# Exploring a minibinder for a CARD domain-containing protein

The binder covers a mostly helical surface on a CARD domain-containing protein from Percomorphaceae, formed largely by the C-terminal stretch of the sequence shown.

Target: MADKELGAMRRRLVAQMSRELISQLLDDLLEDGVLNDGEKDAVLEENKSTADRAHCLVDTVIKKGDEASRKMISHLQHRDPTLYSSLC

The starting minibinder has 92 residues and meets this surface with its first two helices.

Starting design: SAEEKVKNLLNVQAILVERILKAAKKGDEKGFEKYSNSLAKLMIKIADATIKLYEALKKAGVSEAERKSIIEKELMDSLKEILKIFKKIMNQ

Modelled complex:
């Protein structure tokens, strides 16, 4: 299940995602309808550090379920395949 | 599932192949080295995931012939995708 896969790599994602990658994934997920504008804004405004933003993003997507998590994994693979490959 | 993991890793392999070919075409030496190194490490993970898929299918009672067929299909589908990427990049 994609939410379990995302959960398994959660700590390493939080430690390694760049601010730019987080922004790209937020935009991708907004376009997909996985997130709405309020949720995107909450990630950016309620979390100052890159790690906190990554934590919030990953947990939000896991909470939304398997399909949301599958979409995030697909975007991660396209945006930063070197990161994804190192985490699996 | 073990099958989903193999599919995911093969998809990332195809993405890295595209990145390597684009880097080579435009003379991006640092990109070429970075993506090639990542691909080499990924290929080891693909081999490991493929072995685990074979073993998971065996534990699930799948016949040896069908286990081989499943793995061969995944690898052939990935090779076809890589060939499409090669043709696309060479025509740009």
């Amino acid at each position: 299940m994609a939410d379990k896969e995302l959960g398994a790599m959660r700590r390493r994602l939080v430690a390694q995602m760049s601010r730019e990658l987080i922004s790209q994934l937020l935009d991708d997920l907004l376009e997909d309808g996985v997130l709405n504008d309020g949720e995107k804004d909450a990630v950016l405004e309620e979390n100052k550090s890159t790690a906190d933003r990554a934590h919030c993003l990953v947990d939000t997507v896991i909470k939304k379920g398997d399909e949301a998590s599958r979409k995030m994994i697909s975007h991660l693979q396209h945006r930063d395949p070197t990161l994804y490959s190192s985490l699996c | 599932s073990a099958e989903e993991k193999v599919k995911n890793l093969l998809n990332v392999q195809a993405i890295l192949v595209e990145r390597i070919l684009k880097a080579a075409k435009k003379g991006d030496e640092k990109g070429f080295e970075k993506y090639s190194n990542s691909l080499a490490k990924l290929m080891i993970k693909i081999a490991d995931a493929t072995i685990k898929l074979y073993e998971a299918l065996k534990k699930a009672g799948v016949s040896e012939a069908e286990r081989k067929s499943i793995i061969e299909k995944e690898l052939m589908d990935s090779l076809k995708e890589i060939l499409k990427i090669f043709k696309k990049i060479m025509n740009q």

All structures and binding outcomes here are computed predictions, with nothing measured. Each candidate is made from, and compared with, the best design so far, called the working design.

## L9M

Q: Binder L9, in helix 1, rests against target C88. Is the L9M candidate predicted to bind more tightly than the starting design?

A: Yes, more tightly, and it becomes the working design. Methionine also touches C88, and its flexible chain may fit the target's end better.

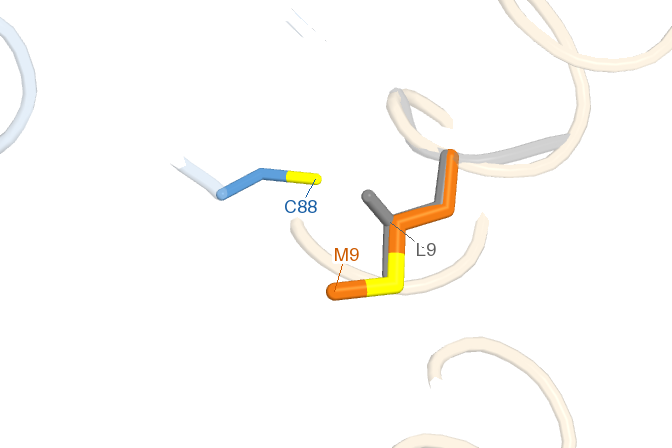
L9M beside target C88, with the old side chain gray, the new one orange and the target blue. Here and below, any dashes link polar atoms that lie close in one sampled model; the text goes by what most predictions agree on, which may be fewer bonds.

## L42Y

Q: Binder L42, in helix 2, lies against target S85. Would L42Y disrupt modelled binding?

A: Yes, severely, and no reliable binding arrangement emerges. The aromatic ring is probably too bulky for this spot, so leucine stays.

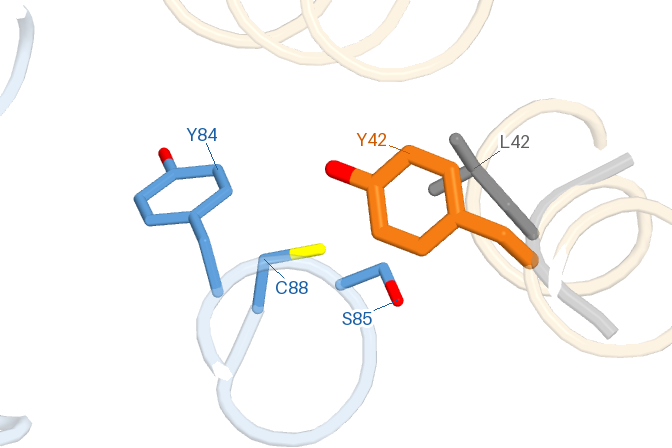
L42Y overlaid on the earlier pose, with target Y84, S85 and C88.

## R19N and K34A

Q: Binder R19, in helix 1, hydrogen-bonds to target H78's backbone and touches P81, while binder K34, in helix 2, grazes target T82. With R19N and K34A, is the candidate expected to bind less well?

A: Yes, far less well, and it is dropped. It has no dependable placement, and either replacement could be responsible.

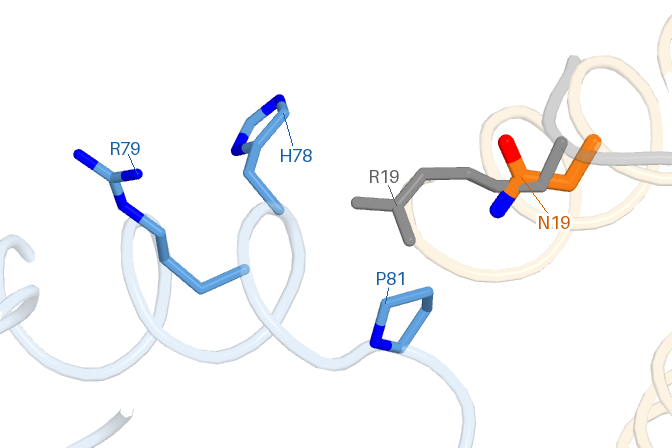
R19N near target H78, R79 and P81.

## N11V

Q: Binder N11, in helix 1, hydrogen-bonds to target Q77. Is N11V predicted to bind less or more avidly?

A: Much less avidly, with an uncertain pose, so asparagine stays. Valine's side chain cannot hydrogen-bond and its branching suits helices poorly, either of which may matter.

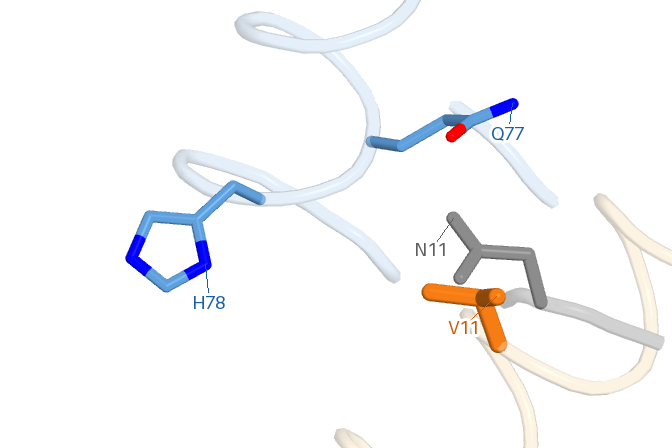
N11V near target Q77 and H78.

## N11Q, R19T, S38Q and K45T

Q: Binder N11 and R19 hydrogen-bond to target Q77 and H78. In helix 2, binder S38 touches target T82 and bonds to S85, while binder K45 bonds to the backbone of target S85, S86 and C88. Claim: N11Q, R19T, S38Q and K45T together improve predicted binding. Agree or disagree?

A: Disagree; it is far worse, and none is kept. The candidate cannot be placed reliably, perhaps because so many polar contacts are altered together.

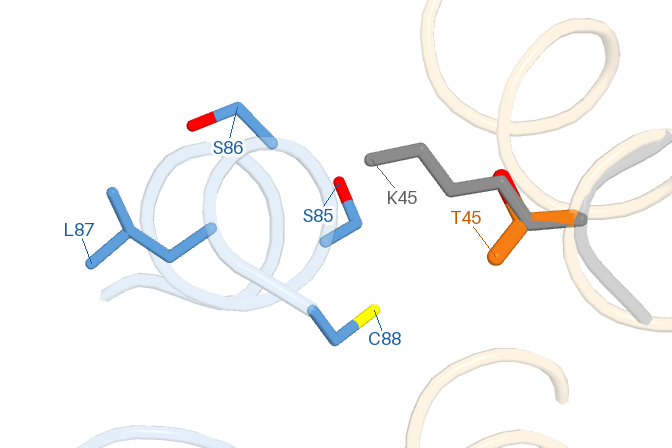
K45T overlaid on the earlier pose, with target S85, S86, L87 and C88.

## I15L, K34N, S38N and K45L

Q: Binder I15, in helix 1, nestles against target Q77, H78 and P81. Binder K34 and S38 meet target T82, and binder K45 holds the target's terminal backbone. Do I15L, K34N, S38N and K45L tighten modelled binding?

A: No; it is much weaker, with no convincing pose, and the set is discarded. Leucine cannot make lysine's hydrogen bonds, though the other replacements may contribute.

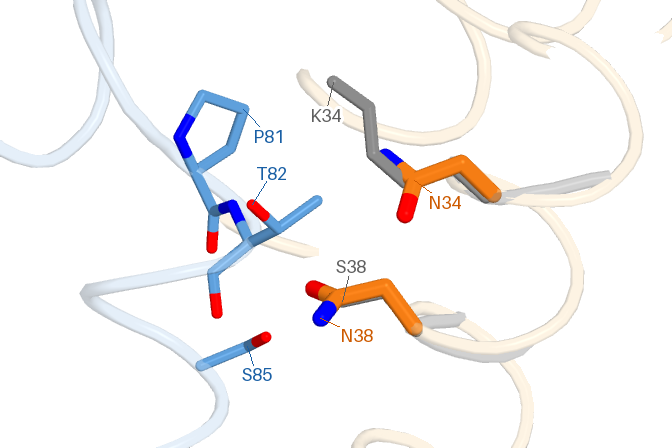
S38N and K34N overlaid on the earlier pose, with target P81, T82 and S85.

## R19E and S38N

Q: Binder R19 contacts target H78 and P81, and binder S38 contacts target T82 and S85. Would R19E with S38N disrupt predicted binding?

A: Yes, badly, and the working design stands. The complex is too uncertain to interpret. Asparagine may crowd serine's small site, but its effect cannot be separated from the charge reversal.

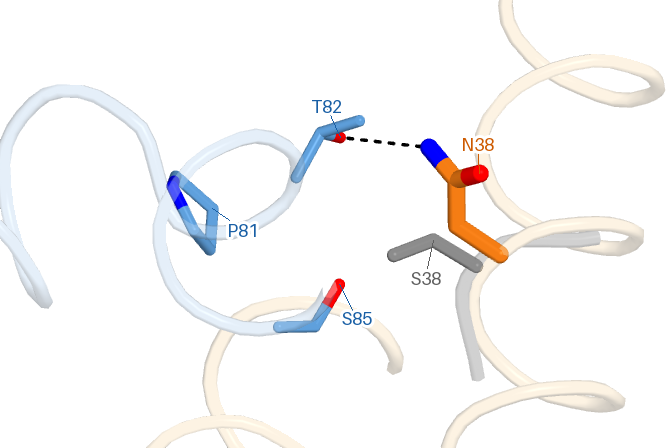
S38N near target P81, T82 and S85.

## I15V and K45E

Q: Binder I15 covers target Q77, H78 and P81, and binder K45 bonds to the target's terminal backbone. With I15V and K45E, is the candidate expected to bind less well?

A: Yes, far less well, and both are rejected. No trustworthy pose appears. Valine offers less packing surface, and glutamate cannot donate hydrogen bonds to backbone oxygens, so both could hurt.

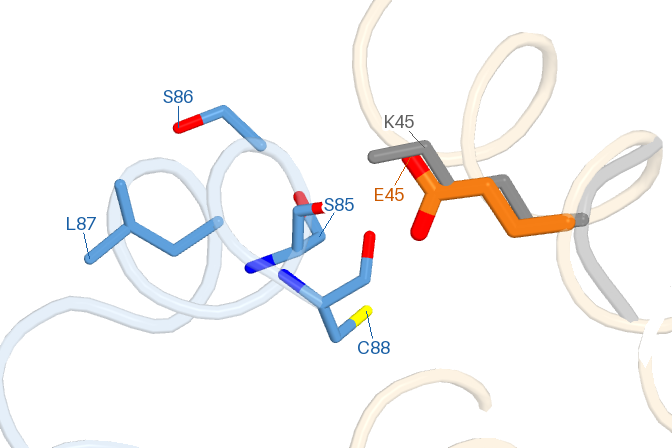
K45E overlaid on the earlier pose, with target S85, S86, L87 and C88.

## I15Y

Q: Binder I15, against target Q77, H78 and P81, now changes alone. Is I15Y predicted to bind less or more avidly?

A: Far less avidly, so isoleucine remains. The candidate finds no clear seat, suggesting that this patch cannot accommodate a large ring.

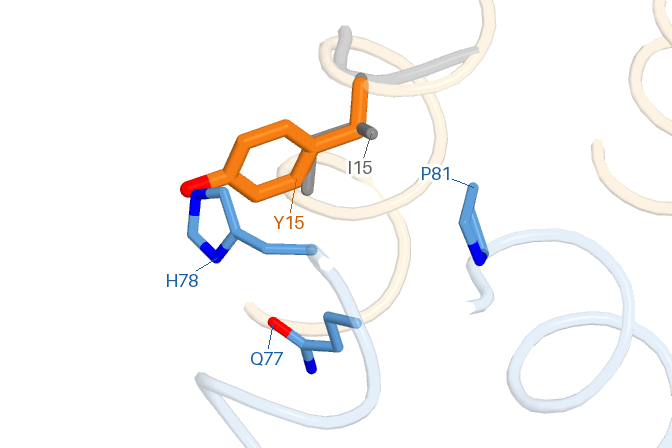
I15Y overlaid on the earlier pose, with target Q77, H78 and P81.

## M43F

Q: Binder M43, in helix 2, makes no lasting target contact. Claim: M43F gives a better predicted binder. Agree or disagree?

A: Agree, and it joins L9M in the working design. Phenylalanine also stays off the target, and binder S38 loses its hydrogen bond to target S85. The contacts do not explain the gain; better packing within the binder is one possibility.

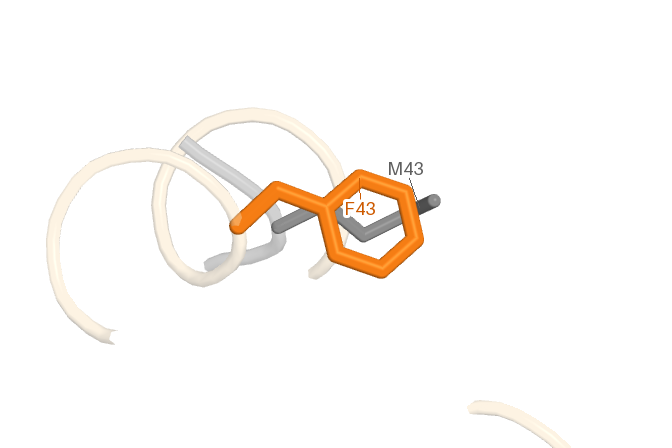
M43F, with no target residue close enough to draw.

## A40S and E81K

Q: Binder A40, in helix 2, and binder E81, in helix 3, have no consistent target contacts. Do A40S and E81K tighten computed binding?

A: Yes, and both are carried forward. Neither new side chain steadily touches the target, so the cause is unclear and neither earns individual credit.

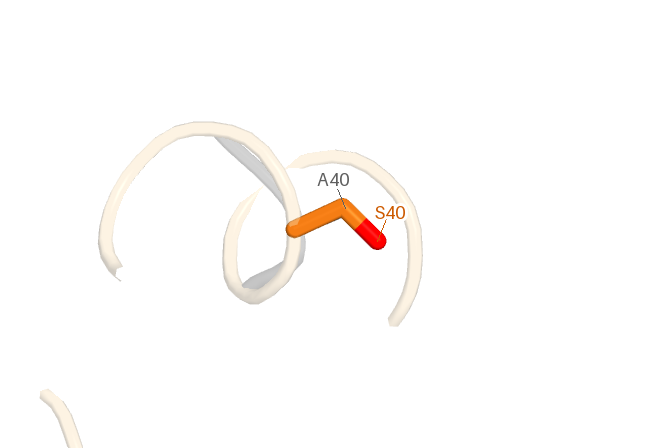
A40S, with no target residue close enough to draw.

## E4Q and K45M

Q: Binder E4, in helix 1, forms a salt bridge with target R70 but lies near the like-charged target D66. Binder K45 bonds to the target's terminal backbone. Would E4Q with K45M disrupt modelled binding?

A: Yes, greatly, leaving the pose unresolved, and neither is kept. Both remove a charge, and methionine lacks lysine's hydrogen-bonding tip, a plausible contributor.

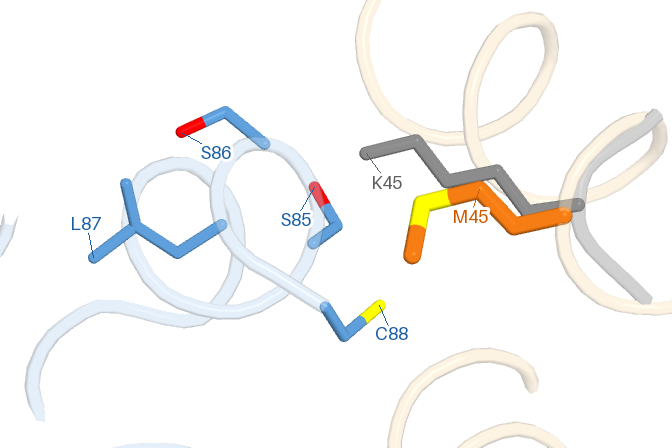
K45M overlaid on the earlier pose, with target S85, S86, L87 and C88.

## D48N

Q: Binder D48, in helix 2, has no regular partner on the target. Is D48N expected to bind less well?

A: No, about as well, and the working design is unchanged. Asparagine likewise finds no partner, so this charge seems to matter little.

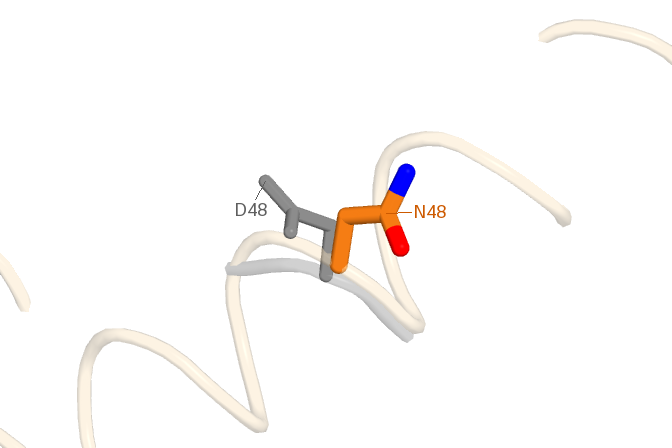
D48N, with no target residue close enough to draw.

## N11H, V12L, L16Q and R19D

Q: Along helix 1, binder N11 bonds to target Q77, binder V12 sits against target Q77, P81 and Y84, and binder L16 and R19 touch target P81. Do N11H, V12L, L16Q and R19D make predicted binding less or more avid?

A: Much less avid, with no credible pose, and all are dropped. Added bulk and polarity may spoil the fit around target P81, though no single cause is isolated.

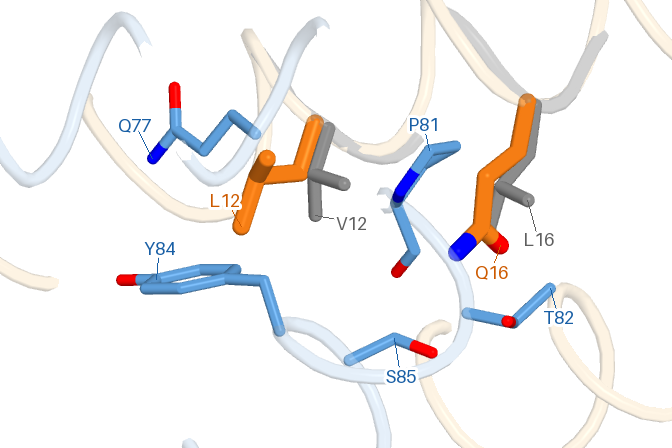
V12L and L16Q overlaid on the earlier pose, with target Q77, P81, T82, Y84 and S85.

## L16A and K34R

Q: Binder L16 leans on target P81, and binder K34 now rests on target T82. Claim: L16A with K34R improves modelled binding. Agree or disagree?

A: Disagree; it is much worse, and the pair is set aside. Placement becomes unreliable. Alanine may leave a gap over target P81, or arginine's broader tip may fit poorly.

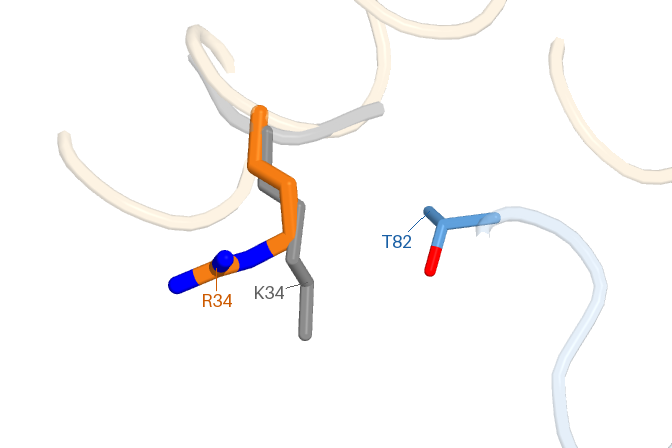
K34R overlaid on the earlier pose, with target T82.

## R19E, D48N, K59E and E74K

Q: Binder R19 contacts target H78 and P81, whereas binder D48 and K59 (helix 2) and E74 (helix 3) lack stable target contacts. Do R19E, D48N, K59E and E74K tighten predicted binding?

A: Yes, and all enter the working design. None of the new residues steadily touches the target, and binder N11 loses its bond to target Q77, so contacts leave the gain unexplained. Redistributed charge may help. Arginine at binder position 19 is evidently dispensable in this setting.

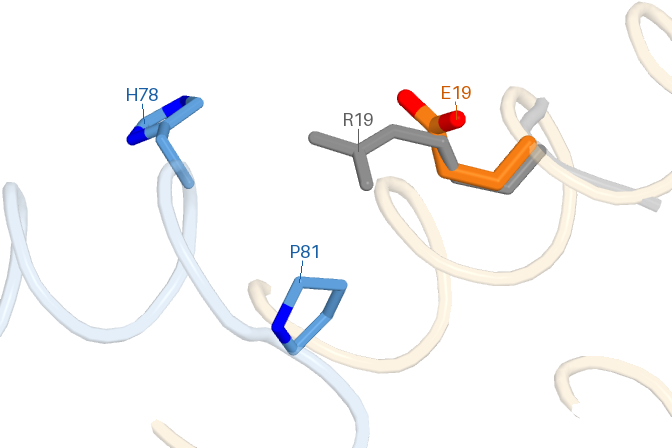
R19E near target H78 and P81.

## K45F

Q: Binder K45 hydrogen-bonds to the backbone of target S85, S86 and C88, and also lies against C88. Would K45F disrupt computed binding?

A: Yes, severely, so lysine stays. Phenylalanine still touches target C88, but the hydrogen bonds vanish and the binder shifts. Nonpolar contact apparently cannot substitute for them.

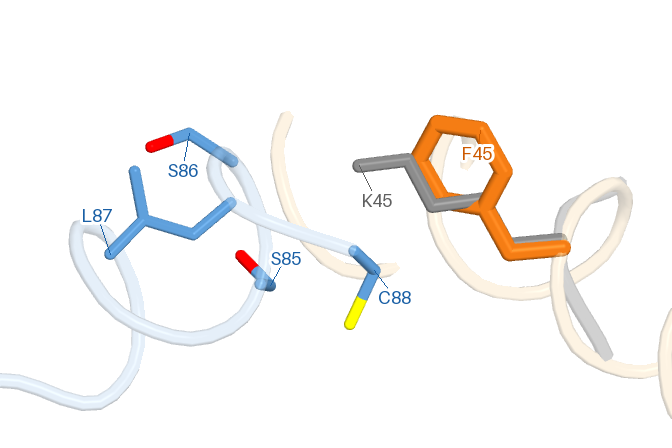
K45F near target S85, S86, L87 and C88.

## What this target wants from a binder

The best design carries L9M, R19E, A40S, M43F, D48N, K59E, E74K and E81K. It is predicted to bind far better than the start, with a confidently modelled interface.

Final design: SAEEKVKNMLNVQAILVEEILKAAKKGDEKGFEKYSNSLSKLFIKIANATIKLYEALKEAGVSEAERKSIIEKKLMDSLKKILKIFKKIMNQ

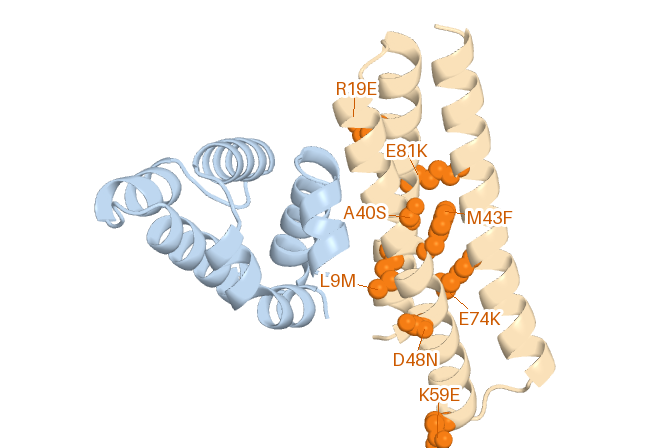
The final complex, with the target pale blue, the binder pale orange and side chains that differ from the start as orange spheres.

The predictions favor aliphatic side chains on binder helix 1: V12, I15 and L16 around target P81, and methionine at position 9 against target C88. Binder N8 adds hydrogen bonds to target E5 and Q77, though it is never varied.

On helix 2, they favor lysine at position 45, bonding to the target's terminal backbone; every candidate replacing it fares far worse. Binder K34, Y35 and the small S38 cover target T82, but none is tested alone. Gains also come from positions away from the interface, for uncertain reasons.

The predictions disfavor tyrosine at binder positions 15 and 42, phenylalanine at 45 and valine at 11. Yet not every starting polar contact needs preserving: the best design does without the hydrogen bonds of binder N11, R19 and S38, and without the salt bridge of binder E4.